Our target was an acyl carrier protein from Flavobacteriaceae, a member of the family of small proteins that ferry growing fatty acid chains between enzymes.

Here is the target sequence: MKKDFLKNFESILDEEPNFKLEMNSKFRDLDEWDSLTALSLIVMLDEKYNVKLSGDQIKVFETLEDIFNIL

And here is the nanobody we started from: QVQLQESGGGLVQAGGSLRLSCAASGRTDSIIAMGWFRQAPGKEREFVATVYWSDGITVYADFVKGRFTLSRDNAKNMVYLQMNSLKPEDTAVYYCGAKTNYRTARRPENYAYWGQGTQVTVSS

Predicted complex (target, then binder):
Amino acid sequence: MKKDFLKNFESILDEEPNFKLEMNSKFRDLDEWDSLTALSLIVMLDEKYNVKLSGDQIKVFETLEDIFNIL
Amino acid sequence: QVQLQESGGGLVQAGGSLRLSCAASGRTDSIIAMGWFRQAPGKEREFVATVYWSDGITVYADFVKGRFTLSRDNAKNMVYLQMNSLKPEDTAVYYCGAKTNYRTARRPENYAYWGQGTQVTVSS
Repeated sequence: MKKDFLKNFESILDEEPNFKLEMNSKFRDLDEWDSLTALSLIVMLDEKYNVKLSGDQIKVFETLEDIFNIL
Repeated sequence: QVQLQESGGGLVQAGGSLRLSCAASGRTDSIIAMGWFRQAPGKEREFVATVYWSDGITVYADFVKGRFTLSRDNAKNMVYLQMNSLKPEDTAVYYCGAKTNYRTARRPENYAYWGQGTQVTVSS
């Protein structure tokens, strides 16, 4: 579900996002985005969706929808 | 409902090594990551290292510079911090913490459970 995914993605952030999260949002535009946030995402996807997000995939993905499409 | 118990602290000369252990008990199925923070007198609790429980990914603070190695034993619900090349600056109480959320490892506020701490003292 797209709504559940957006909620789960927001749960990896330490603070409220600096813009409204939508499926077309670019996750690297988040102020918090760094290597630690990327690790939190990888762990969350593995545990909640049983999906292994690779470093190569993160490098080519731009939007939340790109991530959602592999779930 | 998660209990954490540290052990392995002590007094060691500069350049020496110590291995800290942290045992988790209780409702450990909620644990996402376990790690170590340290607190010197008059200072705030400082991030040292954390390991993510399911995949073993580890994160280290910059000051570690390869001197410490964090490992886990999922079967025993244990994490271990091997501390080598210890310096007097490493003197602190070391706390084991456990996260049950997916927020970053760097903030102590993101950890739900804490141990009592184990003293590490490095003499010059």

The site took in two stretches of the target: Ser11 to Glu15, where a helix gave way to a loop, and the largely helical Leu36 to Lys52. It mixed hydrophobic side chains with several acidic ones. I'll number residues sequentially along each chain, without an antibody scheme. Every structure and effect I describe came from computation, and none was measured.

## Candidate 1: Y102F/T104R

We began in the binder's CDR3, where Y102F/T104R removed a hydroxyl from a ring and added a long, positive side chain. The starting design had no reliable position on the target, so I can't say what its residues touched. With these mutations made, the starting design remained the better predicted binder. The variant's position was uncertain too, leaving no contacts to explain the result.

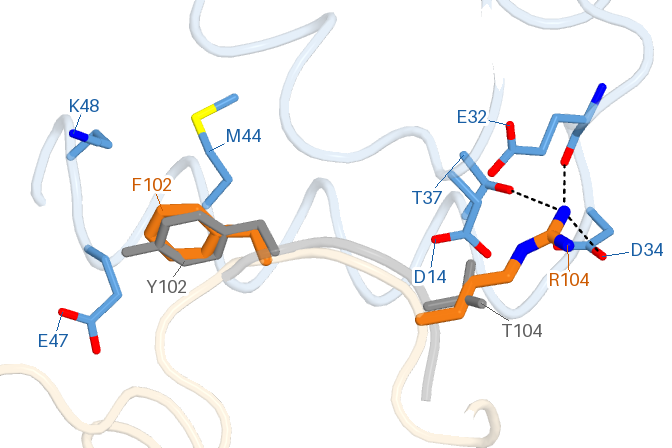
Y102F/T104R with target residues including Asp14, Met44 and Glu47; in the close-ups, old side chains are gray, new ones orange and target residues blue. The close-ups each come from a single predicted structure, whose polar contacts are dashed; some don't hold up in repeat predictions, and the text doesn't count them.

## Candidate 2: R107E

Next, R107E reversed a charge in CDR3. Carrying it, the binder was predicted to attach less firmly. No trustworthy pose emerged, though an acidic target might well disfavor glutamate in place of arginine.

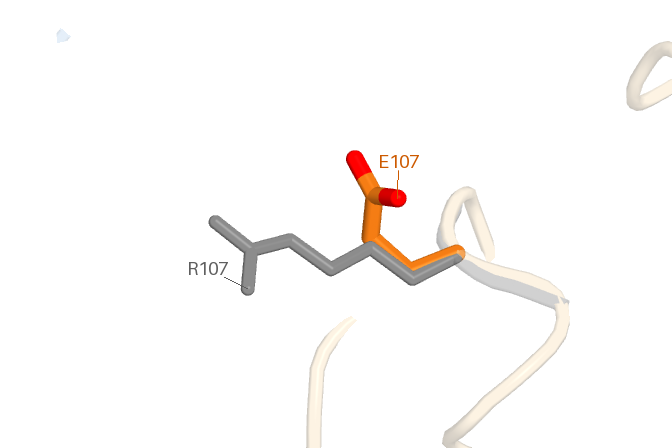
R107E, with the old binder laid onto the new pose and no target residue near enough to draw.

## Candidate 3: I57R/R106K

I57R put a charge at a hydrophobic CDR2 position, while R106K exchanged one positive residue for another in CDR3. For this binder, the pair hindered predicted binding. The placement stayed unresolved, and we couldn't separate the two effects.

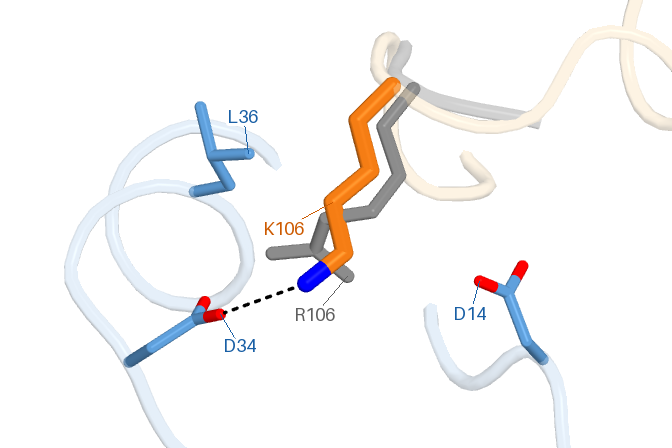
R106K with target residues Asp14, Asp34 and Leu36.

## Candidate 4: N110T

N110T replaced an amide in CDR3 with a branched side chain bearing a hydroxyl. If it went ahead, the starting design was expected to be the better binder. Perhaps the amide offered more suitable hydrogen bonding, but no dependable contacts showed that.

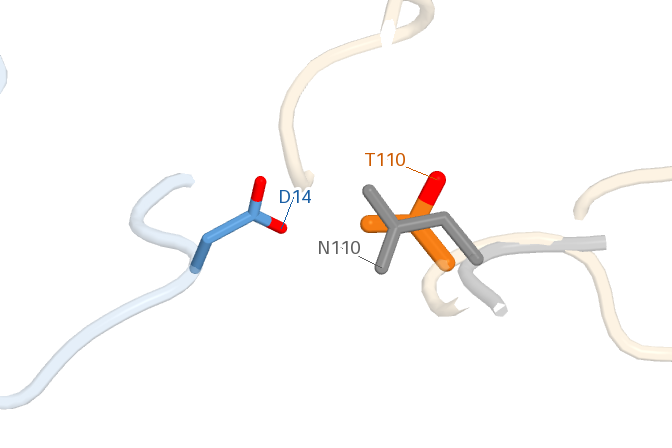
N110T with the target's Asp14.

## Candidate 5: R103Q

R103Q kept CDR3 position 103 polar while removing its charge. With glutamine there, the binder attached less firmly in the prediction. It still lacked a settled pose, so weaker attraction to an acidic target was only a possible explanation.

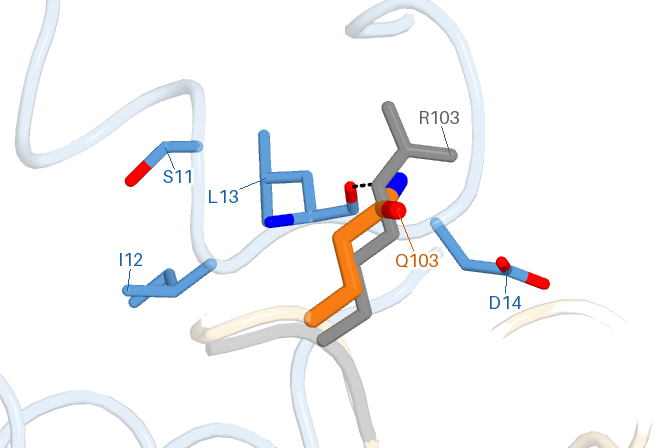
R103Q with target residues Ser11, Ile12, Leu13 and Asp14.

## Candidate 6: V59K

Over in CDR2, V59K traded a compact hydrophobic residue for a flexible, positive one. This hindered modelled binding. We had no credible interface to inspect, but adding positive charge just anywhere was apparently not enough.

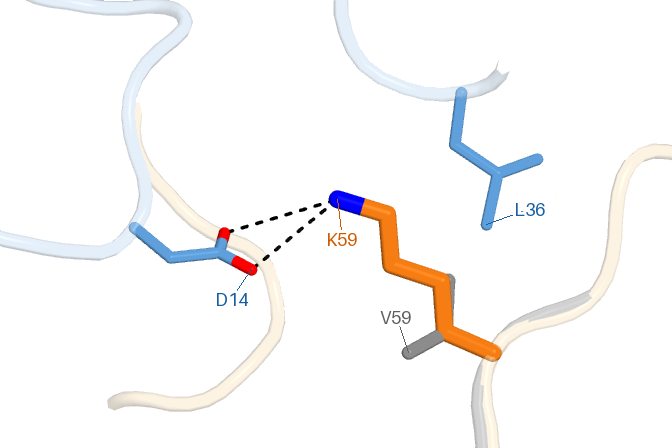
V59K with target residues Asp14 and Leu36, the old binder laid onto the new pose.

## Candidate 7: S54P/Y102N

S54P constrained the CDR2 backbone, and Y102N replaced a CDR3 ring with a small amide. Against this pair, the starting design was computed to be the better binder. Either loop shape or lost aromatic surface could have mattered, and the uncertain pose couldn't tell us which.

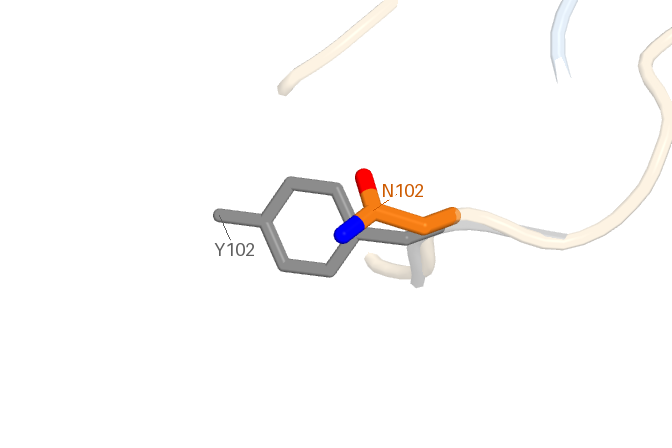
Y102N, with the old binder laid onto the new pose and no target residue within drawing range.

## Candidate 8: R107H

Back in CDR3, R107H introduced a shorter, mostly neutral side chain. Carrying histidine, the binder was expected to hold on less firmly. Its placement was again unclear, but together with the glutamate result, this suggested a role for arginine's charge or reach.

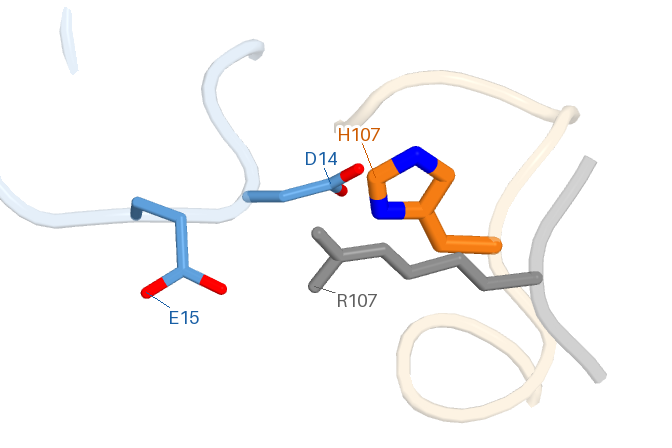
R107H with target residues Asp14 and Glu15.

## Candidate 9: V59F/T104H

V59F/T104H put rings in place of small, branched residues in CDR2 and CDR3. For this binder, the combination hindered computed binding. Added bulk might have been responsible, though there was no reliable pose to check. The starting design was still the best design so far.

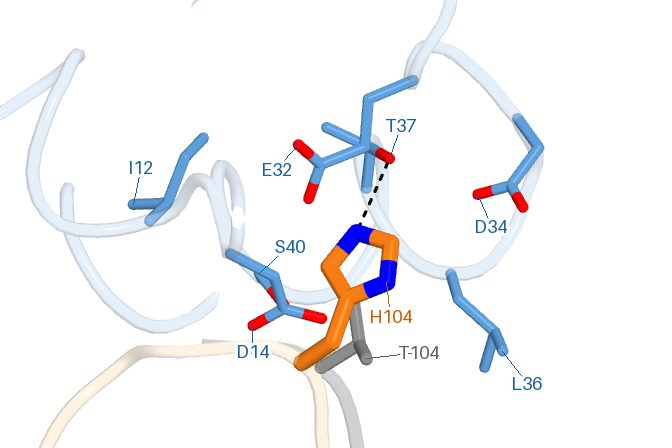
T104H with target residues including Asp14, Leu36, Thr37 and Ser40.

## Candidate 10: R103K

R103K kept the positive charge of the binder's Arg103, whose contacts were unknown, but replaced its broad guanidinium group with a compact amine. With this mutation, the starting design was outperformed as a predicted binder, and R103K was carried forward.

Now we had a pose worth reading. The binder's Lys103 hydrogen-bonded to the backbone of target Leu13 and lay against Asp14, while its own backbone bonded to target Ser40. Since glutamine had fared worse than arginine, my inference was that this spot favored a positive charge, with lysine's smaller tip fitting the target loop better.

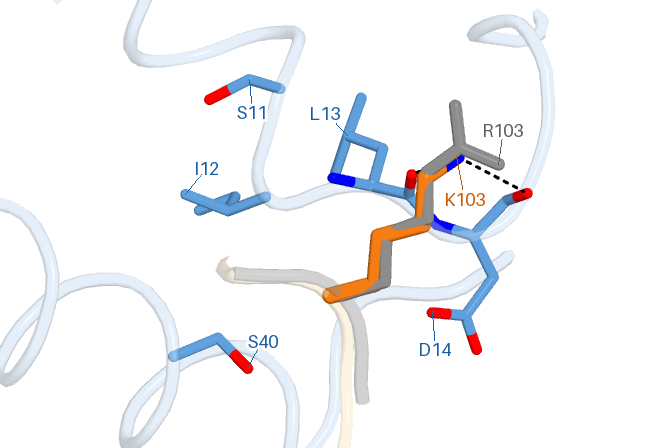
R103K with target residues Ser11, Ile12, Leu13, Asp14 and Ser40.

## Candidate 11: Y102A

Next door, Y102A cut the binder's Tyr102 back to a methyl group. Its ring had nestled among target Ile12, Val43, Met44, Glu47 and Lys48, with its backbone hydrogen-bonded to Ser40. Carrying alanine, the binder was predicted to attach far less firmly.

The well-defined pose disappeared. The ring probably anchored CDR3 by covering hydrophobic residues and the carbon stems of charged ones, a surface alanine was too small to span.

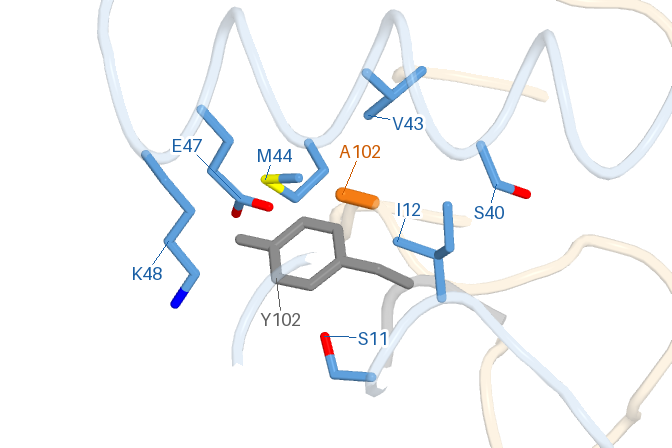
Y102A with target residues including Ile12, Val43, Met44, Glu47 and Lys48.

## Candidate 12: K103L

K103L put a hydrophobic branch in place of the CDR3 lysine that had contacted target Leu13, Asp14 and Ser40. For this binder, it greatly hindered predicted binding.

The nanobody could no longer be placed with confidence. Leucine's side chain could neither donate a hydrogen bond nor complement Asp14's charge, which likely made it a poor partner for that loop.

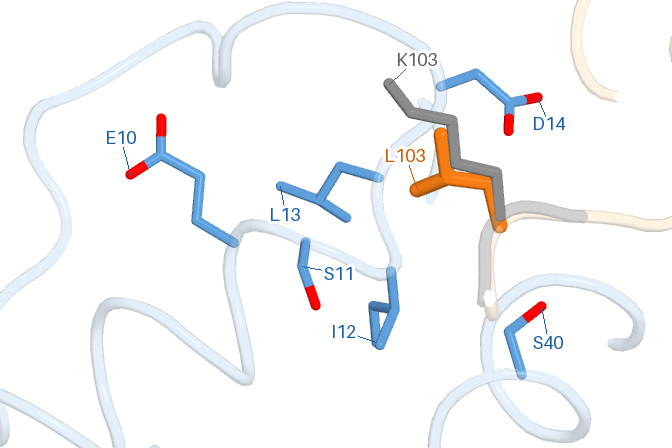
K103L laid onto the earlier design's pose, with target residues including Leu13, Asp14 and Ser40.

## Candidate 13: T104L

T104L changed the next CDR3 residue. Thr104 had hydrogen-bonded to target Asp14 through both backbone and side chain, and rested against Asp14 and Leu36. If leucine went in, the best design so far was expected to remain much the better binder.

No dependable pose survived. A small hydroxyl-bearing residue seemed to suit the space beside Asp14. That also fitted the earlier arginine and histidine results, although each had come with another mutation.

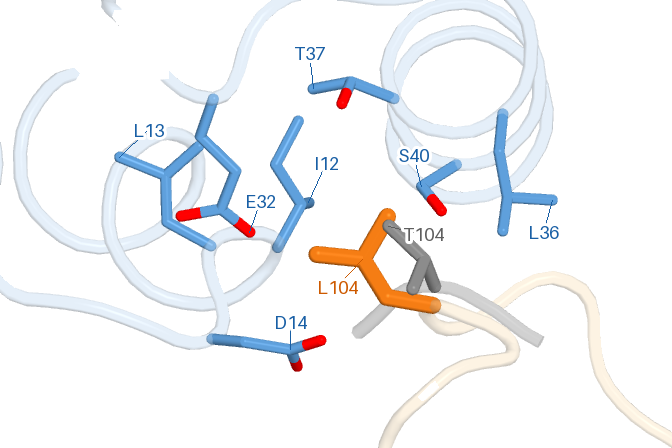
T104L with target residues including Asp14, Leu36, Thr37 and Ser40.

## Candidate 14: R107Y/N110Y

R107Y/N110Y brought two tyrosines into CDR3. Arg107 had lain along target Asp14 and Glu15, forming a salt bridge with the latter, and the binder's Asn110 had hydrogen-bonded to Asp14. Carrying both rings, the binder attached far less firmly in the prediction.

Its position became uncertain. Lost charge pairing or crowding at the acidic loop could have been the cause. Both original residues had also fared better than their earlier single replacements.

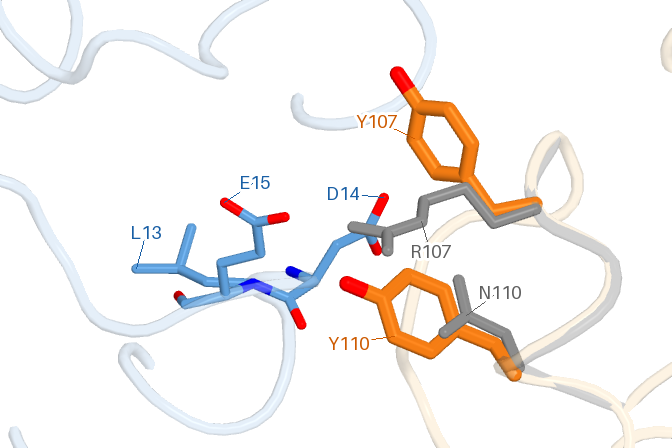
R107Y/N110Y laid onto the earlier design's pose, with target residues Leu13, Asp14 and Glu15.

## Candidate 15: Y52F/Y102T

Y52F removed the hydroxyl from a CDR2 tyrosine resting on target Leu39 and Val43. Y102T removed the CDR3 ring that had reached from target Ile12 to the helix around Met44. Together they severely hindered modelled binding.

No reliable contacts remained. I suspected position 102, given the alanine result, but Y52F was never tried alone.

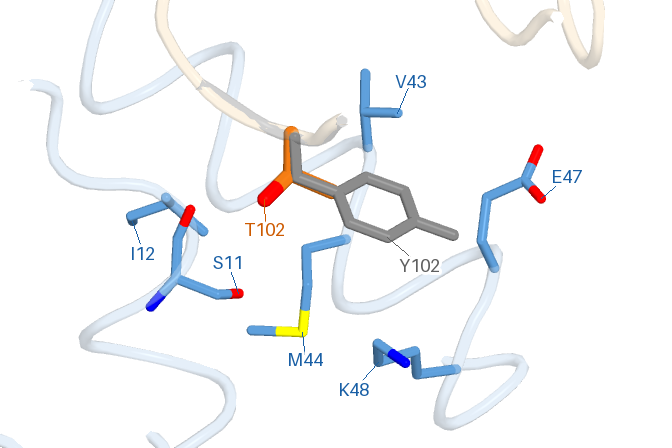
Y102T laid onto the earlier design's pose, with target residues including Ile12, Val43 and Met44.

## Candidate 16: R106T

R106T shortened and neutralized a CDR3 arginine that had leaned on target Leu36. With threonine in place, the best design so far was outperformed in predicted binding, so R106T joined R103K.

Thr106 still touched Leu36. Elsewhere, the binder's Val59 lost its contact with Leu36, and Lys103 lost its hydrogen bonds to target Leu13 and Ser40, so the contacts alone didn't explain the gain. Perhaps a compact, uncharged residue sat more comfortably against leucine than a long, charged one.

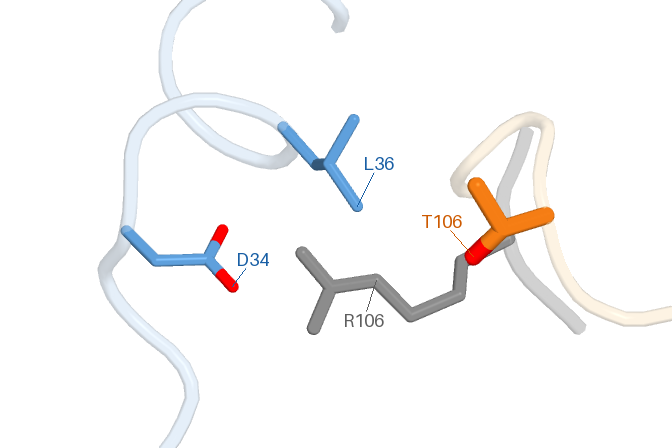
R106T with target residues Asp34 and Leu36.

## Candidate 17: D55L/Y102F

D55L replaced a CDR2 aspartate that had sat near another negative charge, target Asp46. Y102F took the hydroxyl off the CDR3 ring lying among target Ile12, Val43, Met44, Glu47 and Lys48. Carrying both, the binder was predicted to attach more firmly, and both were kept.

Leu55 now pressed against target Val43 and Asp46, while Phe102 retained tyrosine's contacts, including the backbone bond to Ser40. The binder's Ile32, in CDR1, gained contact with target Glu47, and its Ser54 switched hydrogen-bond partners from Glu47 to Asp46.

Replacing charge repulsion with hydrophobic contact was a plausible reason, but neither mutation was isolated. Y102F had also appeared in a losing pair with T104R, so its own effect stayed unknown.

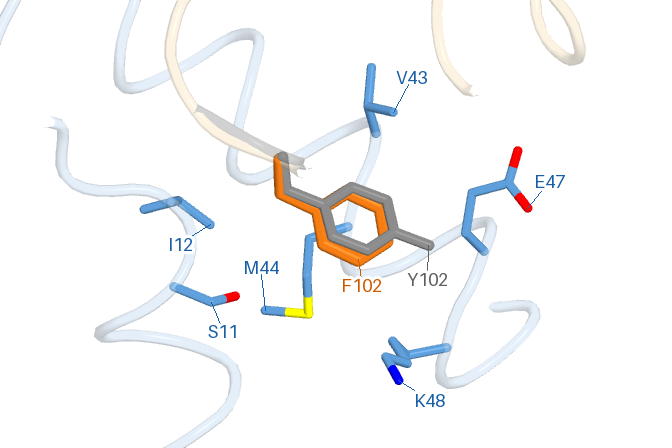
Y102F with target residues Ser11, Ile12, Val43, Met44, Glu47 and Lys48.

## Candidate 18: W53L

W53L shrank a CDR2 tryptophan that had made no consistent contact with the target. For this binder, the mutation was roughly neutral for predicted binding, and it wasn't carried forward. Leucine found no lasting partner either, suggesting that this side chain contributed little to the interface.

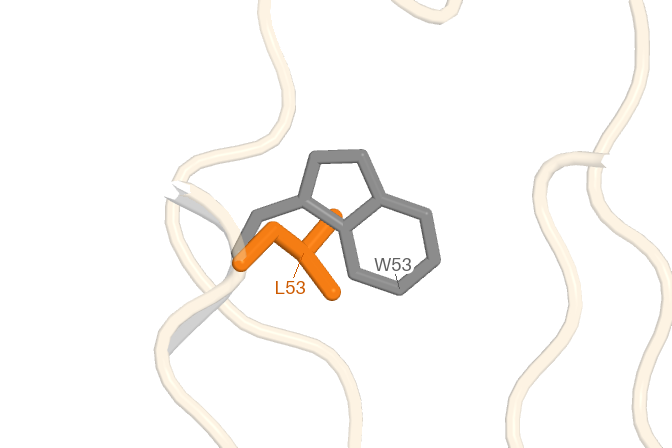
W53L, with no target residue close enough to draw.

## Candidate 19: K103R/T104P

K103R/T104P restored arginine in CDR3 and placed proline beside it. In the best design so far, Lys103 lay against target Asp14 and hydrogen-bonded to its backbone, while Thr104 bonded to Asp14 and touched Leu36. If this pair went ahead, that design was expected to remain the better binder.

Arg103 bonded to the backbone of target Leu13 instead. Pro104 touched Asp14 without hydrogen bonding, and the binder's Arg107 lost its salt bridge to Glu15. Proline lacked both threonine's hydroxyl and its backbone NH, which offered a likely reason, though the return to arginine could also have contributed.

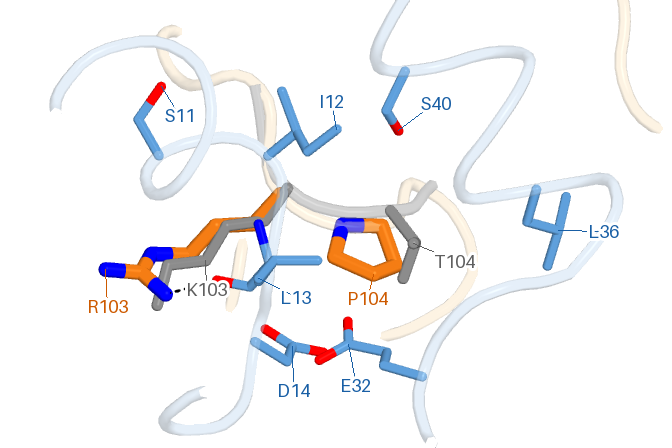
K103R/T104P with target residues including Leu13, Asp14, Leu36 and Ser40.

## The design and its lessons

The overall best was candidate 17, carrying D55L/Y102F/R103K/R106T. It was predicted to bind far better than the starting design, with a confidently modelled interface.

Here is its sequence: QVQLQESGGGLVQAGGSLRLSCAASGRTDSIIAMGWFRQAPGKEREFVATVYWSLGITVYADFVKGRFTLSRDNAKNMVYLQMNSLKPEDTAVYYCGAKTNFKTATRPENYAYWGQGTQVTVSS

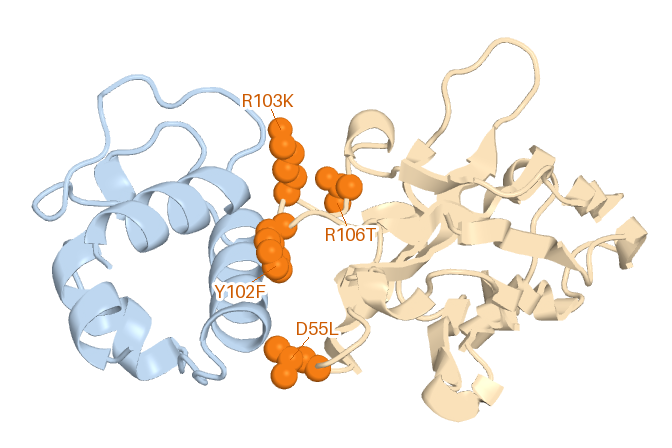
The whole final complex, with the target pale blue, the binder pale orange and the side chains changed from the start as orange spheres.

So what did this target want? In CDR3, the predictions favored an aromatic ring at binder position 102, phenylalanine or tyrosine, over target Ile12, Val43 and Met44. Around the target's acidic Asp14 and Glu15, they favored well-placed positive charges and hydrogen-bond donors: the binder's Lys103, Thr104, Arg107 and Asn110. Against target Leu36, they preferred a compact threonine to arginine at position 106.

In CDR2, the favored design covered target Leu39 and Val43 with the hydrophobic surfaces of Tyr52, Leu55 and Ile57, and offered Ser54 as a hydrogen-bond partner for Asp46, although none of those positions was tested alone.

The predictions argued against small residues at 102, losing the positive charge at 103 or 107, and bulky residues at 104. More tentatively, they also argued against proline at 104 and a negative side chain facing the target's Asp46.